# A helical minibinder against a DUF222 domain protein

The binder covered a largely hydrophobic, mostly helical surface near the C-terminal end of its target, a DUF222 domain-containing protein from Mycolicibacterium mucogenicum. Binding was never measured: every structure and outcome here came from computational prediction.

Target: MGLTDPAAVEEAYAAYEAAQARLATLDYSGLPIAALLGLLSRRETLRCTAEAVDHQILTAAQTQATAKEIGAKDWPEVLHVRHRISREEARRRVRDTDNLGPRSAITGEPLGPVWELVAAAVAEGAINAEHIAVITWFFGKLPLWAADPI

Starting binder: DSKKYKKQFRALAQEMILKVLLAKDFDFDKDFNFDDLSDDEKFEKILHRIFEPYQQIKENGESLLDAESEEAFTKNFKQLLAYALNR

The predicted pose of the binder on its target:
């Protein structure tokens, strides 16, 4: 069990926000097309890796409290209200967190995500939410398919 | 016993579908886009698509399935899952 360092978290997010603000002020118009396409690819990778951080944060929140303690019927409602996203998108985020977020044994030992390899691919920025949705759907169909005699 | 196969099945299924996604020739519309297909047709399409990555995993060793053809793979993969689900 590690110690949470709130100052380190705050410092990291402040630095990230400052970097993002700087990126927003740059003049990209003078770059050649190959460089621009390369930057779009880098932004896509970062977008994918951000989901892994979201999974870590939401998992930690779910460990500390029930949705009822926060004033909601379930965790999708918490996200739906707080982020002004559709219930469908809120359910997607919670489902992905359940499958891809870190887990701990009752003894406190880390167990890793249920879908450890998929979670690693998200953390590397190799796959996005559309890929996760297809994977989730396919894995959900497998038990039904295995039960079908024909 | 079935818990052992469930963990192994889960790892195999993930490895196969990730190899599809990360393949050089991956095309979202051809491999994953199912706008005009029934759920059964979509499932069958992905099931057929994962056979090639399975062969790569098999050649690298540690294979849970003994399958010489796509038909044998499909049958044996289904049986492995049914066993893992205790059926």
């Amino acid at each position: 069990m590690g110690l949470t360092d709130p100052a380190a978290v705050e410092e990291a997010y402040a630095a990230y926000e400052a970097a993002q603000a700087r990126l927003a002020t740059l003049d990209y118009s003078g770059l050649p097309i190959a460089a621009l396409l390369g930057l779009l690819s880098r932004r896509e990778t970062l977008r994918c890796t951000a989901e892994a951080v979201d999974h870590q944060i939401l998992t930690a929140a779910q460990t500390q409290a029930t949705a009822k303690e926060i004033g909601a019927k379930d965790w999708p409602e918490v996200l739906h209200v707080r982020h002004r996203i559709s219930r469908e998108e809120a359910r997607r985020r919670v489902r992905d967190t359940d499958n891809l977020g870190p887990r701990s044994a009752i003894t406190g030992e880390p167990l890793g995500p249920v879908w450890e390899l998929v979670a690693a691919a998200v953390a590397e920025g190799a796959i996005n939410a559309e890929h996760i949705a297809v994977i989730t759907w396919f894995f959900g169909k497998l038990p039904l398919w295995a039960a079908d005699p024909i | 016993d079935s818990k052992k196969y469930k963990k192994q099945f889960r790892a195999l299924a993930q490895e196969m579908i990730l190899k599809v996604l990360l393949a050089k020739d991956f095309d979202f519309d051809k491999d994953f886009n199912f706008d005009d297909l029934s759920d059964d047709e979509k499932f069958e399409k992905i099931l057929h698509r994962i056979f090639e990555p399975y062969q790569q995993i098999k050649e690298n060793g540690e294979s849970l399935l003994d399958a010489e053809s796509e038909e044998a793979f499909t049958k044996n993969f289904k049986q492995l899952l049914a066993y893992a689900l205790n059926r």

Below, positions up to 87 belong to the binder, and those from 114 onward to the target. Helix 1 of the binder ran from target W115 and L117 toward I135 and F139, and the following loop lay over H131 and V134. Helix 2 covered W137 and F138, while helix 3 met L142 through A146. Each trial mutated the parent, the best design up to that point.

## Helix 1 and the loops

Trial 1. F9→W + L21→F + F34→Y vs. the starting design: predicted far weaker. Position 9 lost L142, and loop position 34 lost its glancing contact with V134. F21 kept H131 and I135 and added V134, but the binder shifted, and F43 and L47 left W145. The larger side chains may have unseated it.

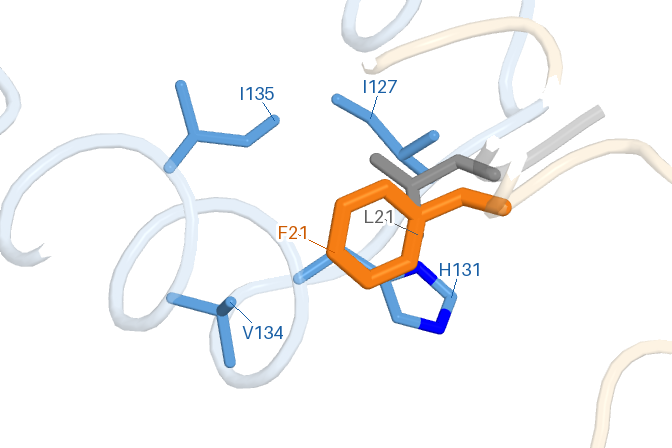
L21→F near target I127, H131, V134 and I135, with the old side chain gray, the new one orange and target residues blue. Here and below, any dashes link polar atoms that lie close in one sampled model; only those that persist from model to model count as bonds in the text.

Trial 2. Carrying F26→Y + R87→Q, the binder was predicted to be weaker than the parent. Y26 settled against H131, but neighboring F28 lost both H131 and E130. At the C-terminus, glutamine kept neither the arginine's hydrogen bond to the P143 backbone nor its packing on A147.

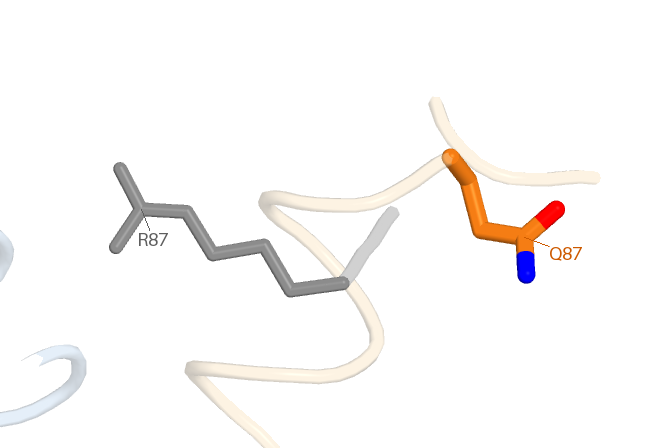
R87→Q, with the old binder laid onto the new pose and no target residue near enough to draw.

## The surface around target V134 and W137

Trial 3. The R10→N + I46→F variant showed improved predicted binding and became the parent. In helix 1, N10 traded packing on W115 for a hydrogen bond to the V114 backbone. In helix 2, F46 retained W137 and F138 and also reached V134, while F32 gained W137 and I17 gained V134. The broad ring plausibly filled this hydrophobic patch better, though neither mutation was tested alone.

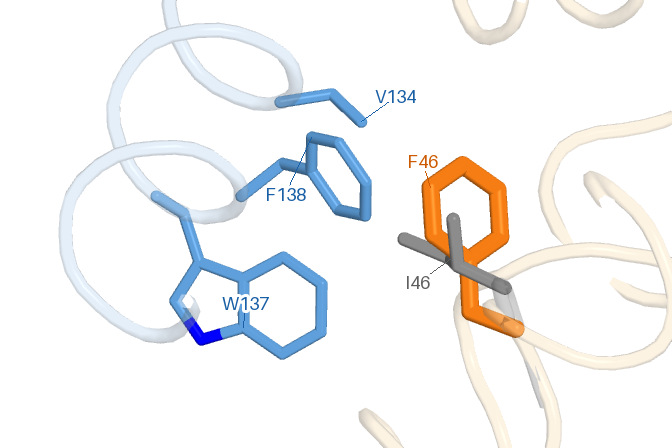
I46→F beside target V134, W137 and F138.

Trial 4. F28→Y + N76→Q vs. the parent: weaker in the prediction. F28 had rested on E130, H131 and V134, whereas tyrosine held only V134. Position 76 in helix 3 had no lasting target contact either way, although nearby F77 lost L142.

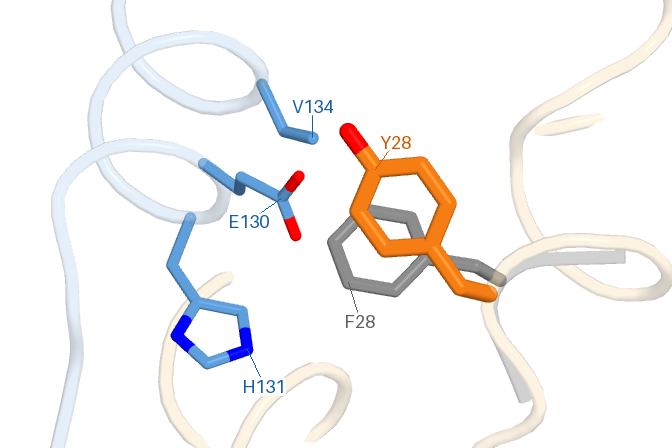
F28→Y with target E130, H131 and V134.

Trial 5. With F32→L + F46→Y, the binder was expected to be far weaker than the parent. The smaller L32 kept V134 but lost W137. Y46 touched the same residues as F46, so its contacts revealed little; placing a hydroxyl in a nonpolar patch may have carried a desolvation cost.

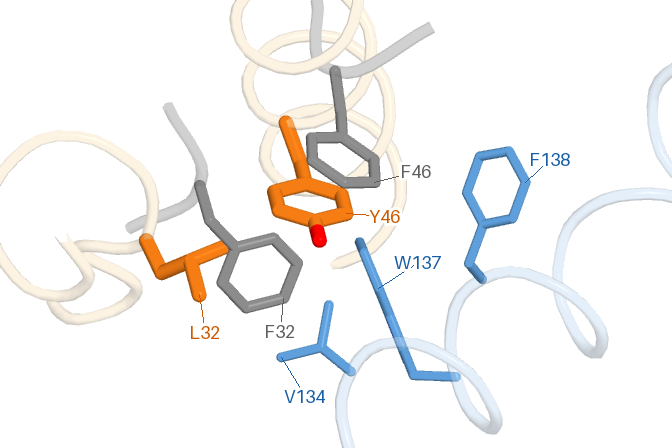
F46→Y and F32→L around target V134, W137 and F138.

Trial 6. The L18→H + E44→Q variant showed greatly reduced predicted binding, and could not be placed reliably on the target. L18 in helix 1 had nestled against L117, V118 and I127, an aliphatic pocket likely to disfavor polar histidine. E44 in helix 2 had hydrogen-bonded to W145, close to the like-charged D148. What the new side chains did remained uncertain.

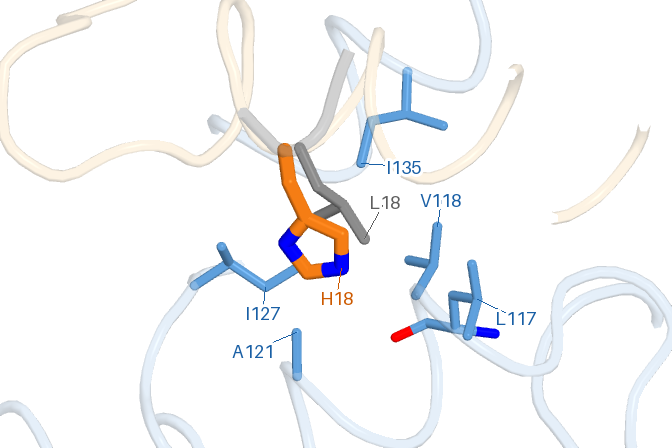
L18→H laid onto the earlier design's pose, among target L117, V118, A121, I127 and I135.

Trial 7. F28→Y + H48→E vs. the parent: predicted weaker. Y28 again gave up E130 and H131, and position 48 stayed off the target. The same loss alongside a different partner mutation suggested that the added hydroxyl suited this loop site poorly.

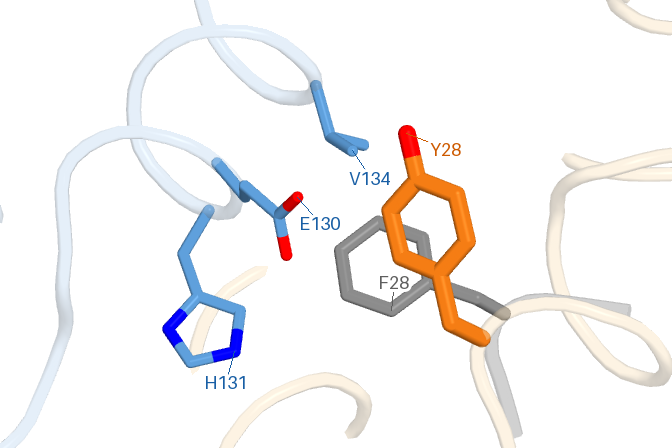
F28→Y next to target E130, H131 and V134.

Trial 8. Carrying F43→L + F46→V + K75→R, the binder was modelled as far weaker than the parent. F43 had spanned W137, F138, K141, L142 and W145; leucine reached only F138 and K141. V46 lost V134. In helix 3, R75 gained a hydrogen bond to the P149 backbone, apparently too little to offset the removal of both helix 2 rings.

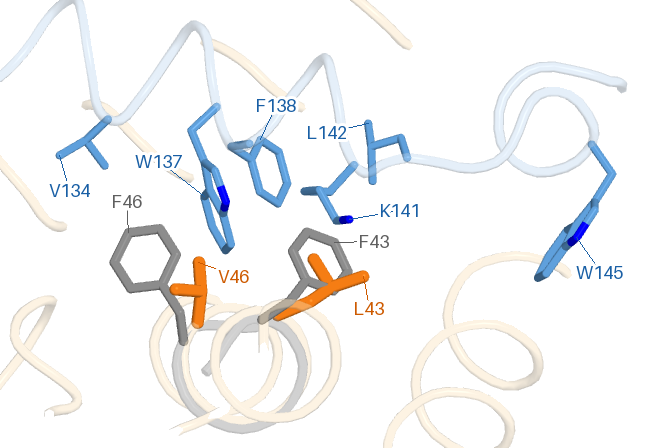
F43→L and F46→V facing target V134, W137, F138, K141, L142 and W145.

## Helix 1, the central loop and their neighbors

Trial 9. The Q14→I + F28→L + F32→V variant showed reduced predicted binding. I14 preserved the packing on W115, L117, V118 and F139, but without an amide it could not replace the glutamine's hydrogen bonds to the backbone of E116, L117 and V118. L28 retained only E130, while V32 still touched V134 and W137.

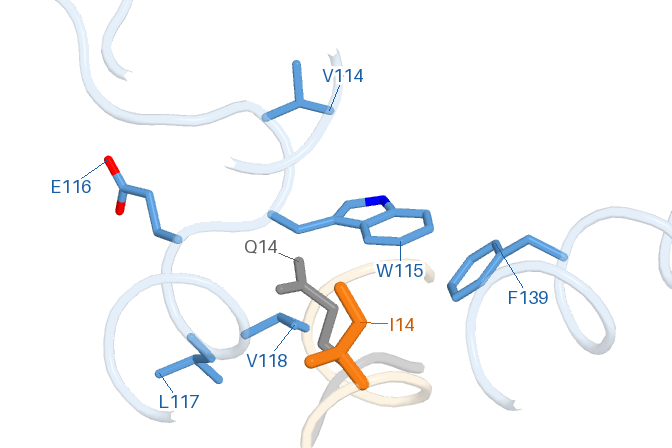
Q14→I beside target V114, W115, E116, L117, V118 and F139.

Trial 10. F32→S + F43→M vs. the parent: computed to be far weaker. Small, polar S32 left both V134 and W137. M43 preserved most of the phenylalanine's contacts but also lost W137, so the target's indole was deprived of cover from both the loop and helix 2.

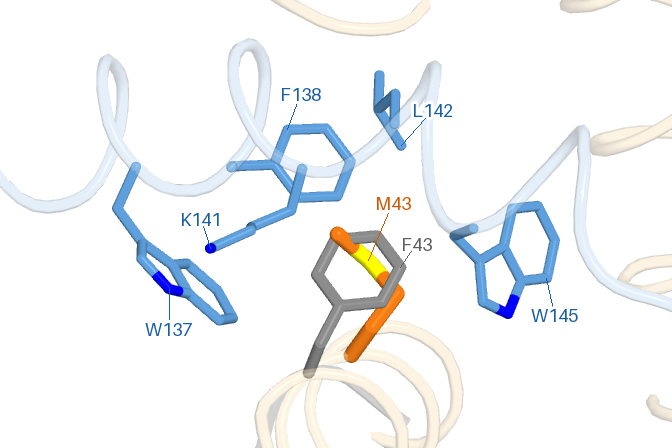
F43→M with target W137, F138, K141, L142 and W145.

Trial 11. Carrying N10→F + F32→L + L85→M, the binder was predicted to be about as strong as the parent, which was retained. F10 exchanged the V114 hydrogen bond for packing on F139 and A147. L32 again lost W137, and M85 in helix 3 left P143. Gains may have balanced losses, or leucine was tolerable at 32, which would cast suspicion on Y46 in trial 5.

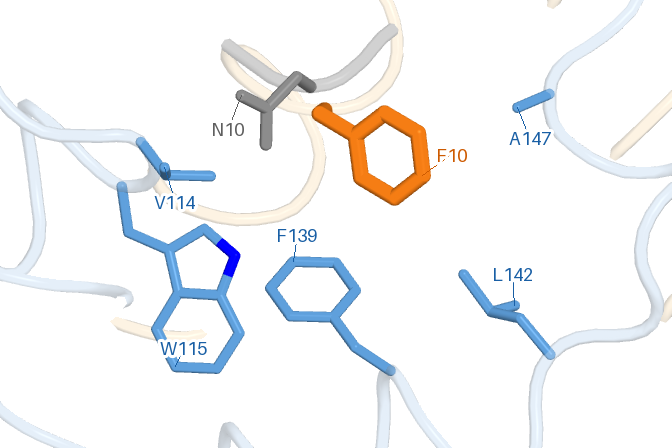
N10→F near target V114, W115, F139, L142 and A147.

Trial 12. The I17→A + F28→Y + L81→I variant showed sharply reduced binding in the prediction. I17 had bridged V134, I135 and F138, but alanine reached only F138. Y28 again held just V134, while I81 kept the leucine's contacts with L142, W145 and A146. The drop exceeded those of the earlier Y28 variants, possibly because A17 left a cavity.

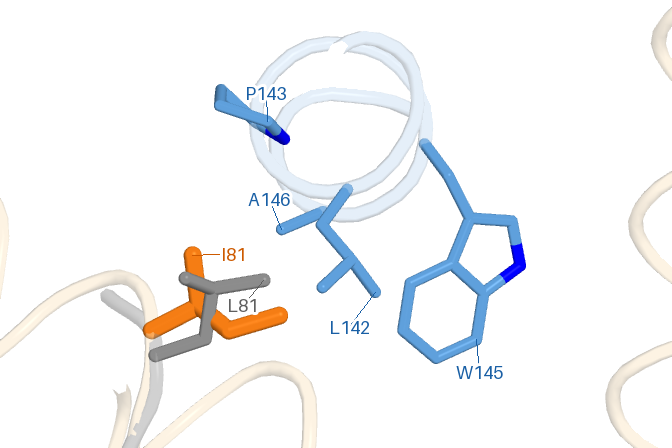
L81→I against target L142, P143, W145 and A146.

Trial 13. L18→V + F32→H + F46→V vs. the parent: predicted far weaker, with no trustworthy binding arrangement. The mutations shortened the side chain in the L117, V118 and I127 pocket, and replaced both phenylalanines over V134 and W137 with smaller or more polar groups. Lost hydrophobic bulk was a plausible cause, though no single site could be blamed.

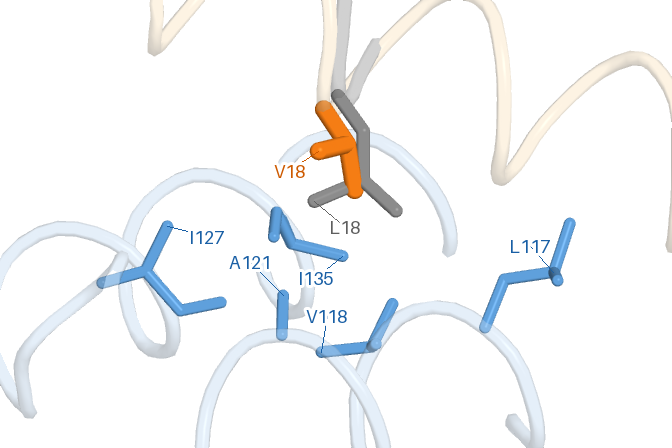
L18→V with target L117, V118, A121, I127 and I135.

## The surface from target F138 to I150

Trial 14. With E44→F + I50→E + K78→L, the binder was expected to be much weaker than the parent. All the mutated positions disengaged. F44 could not make the hydrogen bond to W145, and charged E50 left the nonpolar F138. L78 lost the lysine's packing on W145, A146 and I150, along with its hydrogen bond to the D148 backbone.

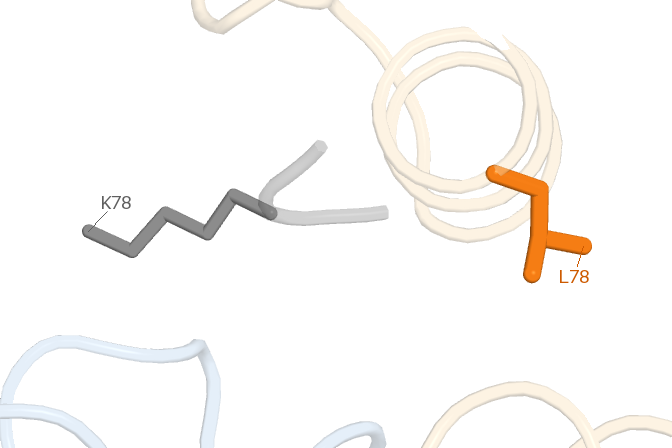
K78→L, with the old binder superimposed on the new pose and no target residue close enough to show.

Trial 15. The N10→R + I17→V + F77→I variant showed reduced predicted binding. Restoring R10 removed the V114 hydrogen bond without recovering W115. V17 held only I135, and I77 in helix 3 kept W145 but lost L142. Both smaller hydrophobic side chains seemed to lack the necessary reach.

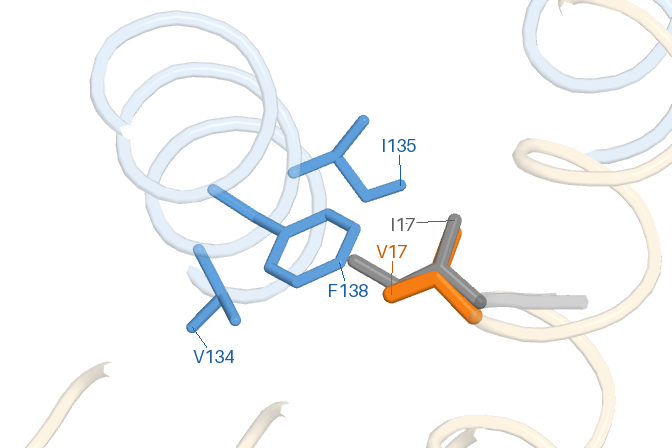
I17→V near target V134, I135 and F138.

Trial 16. F9→S + I50→M + L81→I vs. the parent: modelled as weaker. S9 lost L142, while M50 stayed on F138. I81 made no lasting contact, unlike in trial 12, so its effect appeared to depend on context. F77 also left L142, further uncovering that hydrophobic residue.

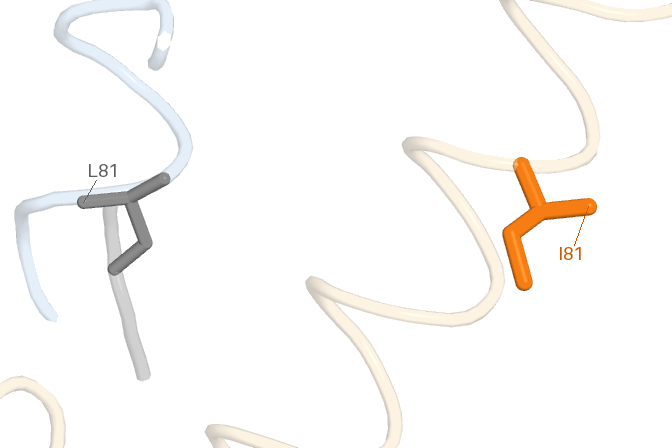
L81→I, with the old binder laid onto the new pose and no target residue within drawing range.

Trial 17. Carrying A13→F + A72→L + Y83→W, the binder was predicted to be stronger than the parent and replaced it. A13 in helix 1 had touched only F139, whereas F13 spanned F138, F139 and L142. Two previously uninvolved helix 3 positions joined in, L72 on P149 and W83 on P143 and W145. F9 moved from L142 to P149, and N76 hydrogen-bonded to the A146 backbone. The added nonpolar packing apparently outweighed the lost bonds from N10 to V114 and Q14 to E116, although the mutations' shares were unresolved.

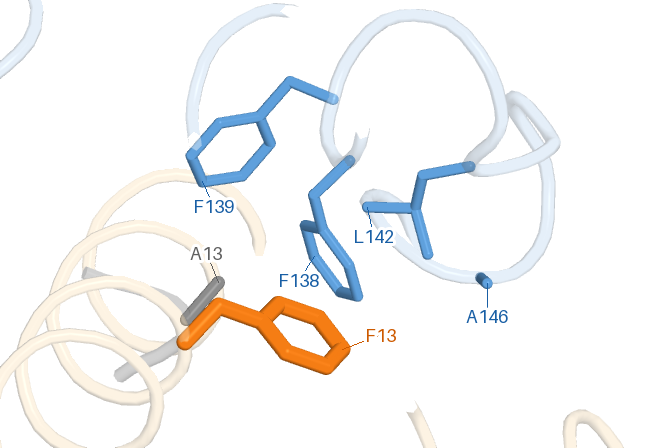
A13→F among target F138, F139, L142 and A146.

Trial 18. The D40→G + I50→M + N76→M variant showed essentially unchanged predicted binding and was not carried forward. G40 in helix 2 gave up a salt bridge to K141. M76 still packed on A146 but lost the backbone hydrogen bond, and M50 kept F138. Those polar contacts seemed dispensable in this combination.

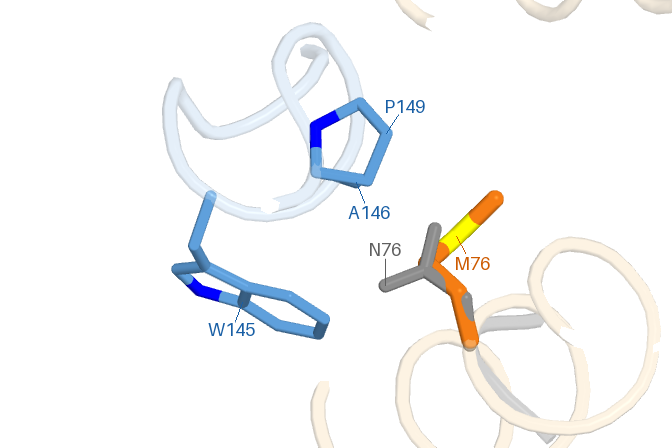
N76→M beside target W145, A146 and P149.

## The resulting interface

The best design was that of trial 17, carrying R10→N + A13→F + I46→F + A72→L + Y83→W. Its interface was modelled with confidence, and its predicted binding was far better than that of the start.

Final binder: DSKKYKKQFNALFQEMILKVLLAKDFDFDKDFNFDDLSDDEKFEKFLHRIFEPYQQIKENGESLLDAESEELFTKNFKQLLAWALNR

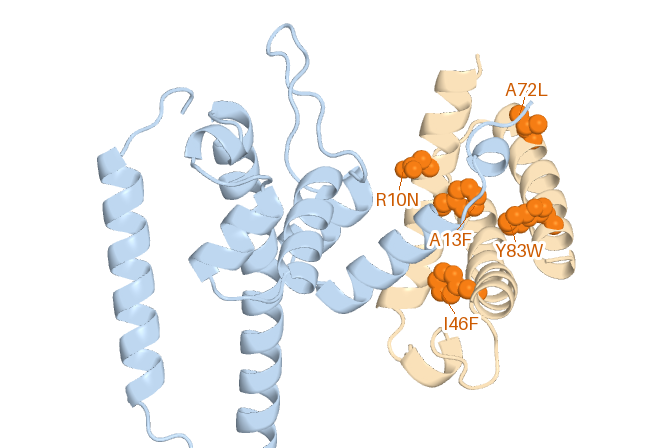
The whole final complex, with the target pale blue, the binder pale orange and side chains that differ from the start as orange spheres.

Because mutations came in groups, preferences at single positions remained inferences. The predictions favored broad hydrophobic cover of target V134, W137, F138 and L142, supplied by binder phenylalanines at 13, 43 and 46, with F32 and I17 alongside. Position 50 accepted isoleucine or methionine against F138.

Toward one end, they favored L18 in the L117, V118 and I127 pocket, Q14 bonding to the adjacent target backbone, and F28 over E130 and H131. At the other, they favored large nonpolar side chains in helix 3, with L72 on P149 and W83 on P143 and W145.

The predictions disfavored variants that shrank residues 17, 18, 43 or 46, added a hydroxyl to the rings at 28 or 46, or put polar groups at 18, 32 or 50. Extra bulk was not favored everywhere, as the variant with W9 and F21 showed. The best predicted binding came when larger nonpolar side chains reached additional hydrophobic surface while the central packing stayed in place.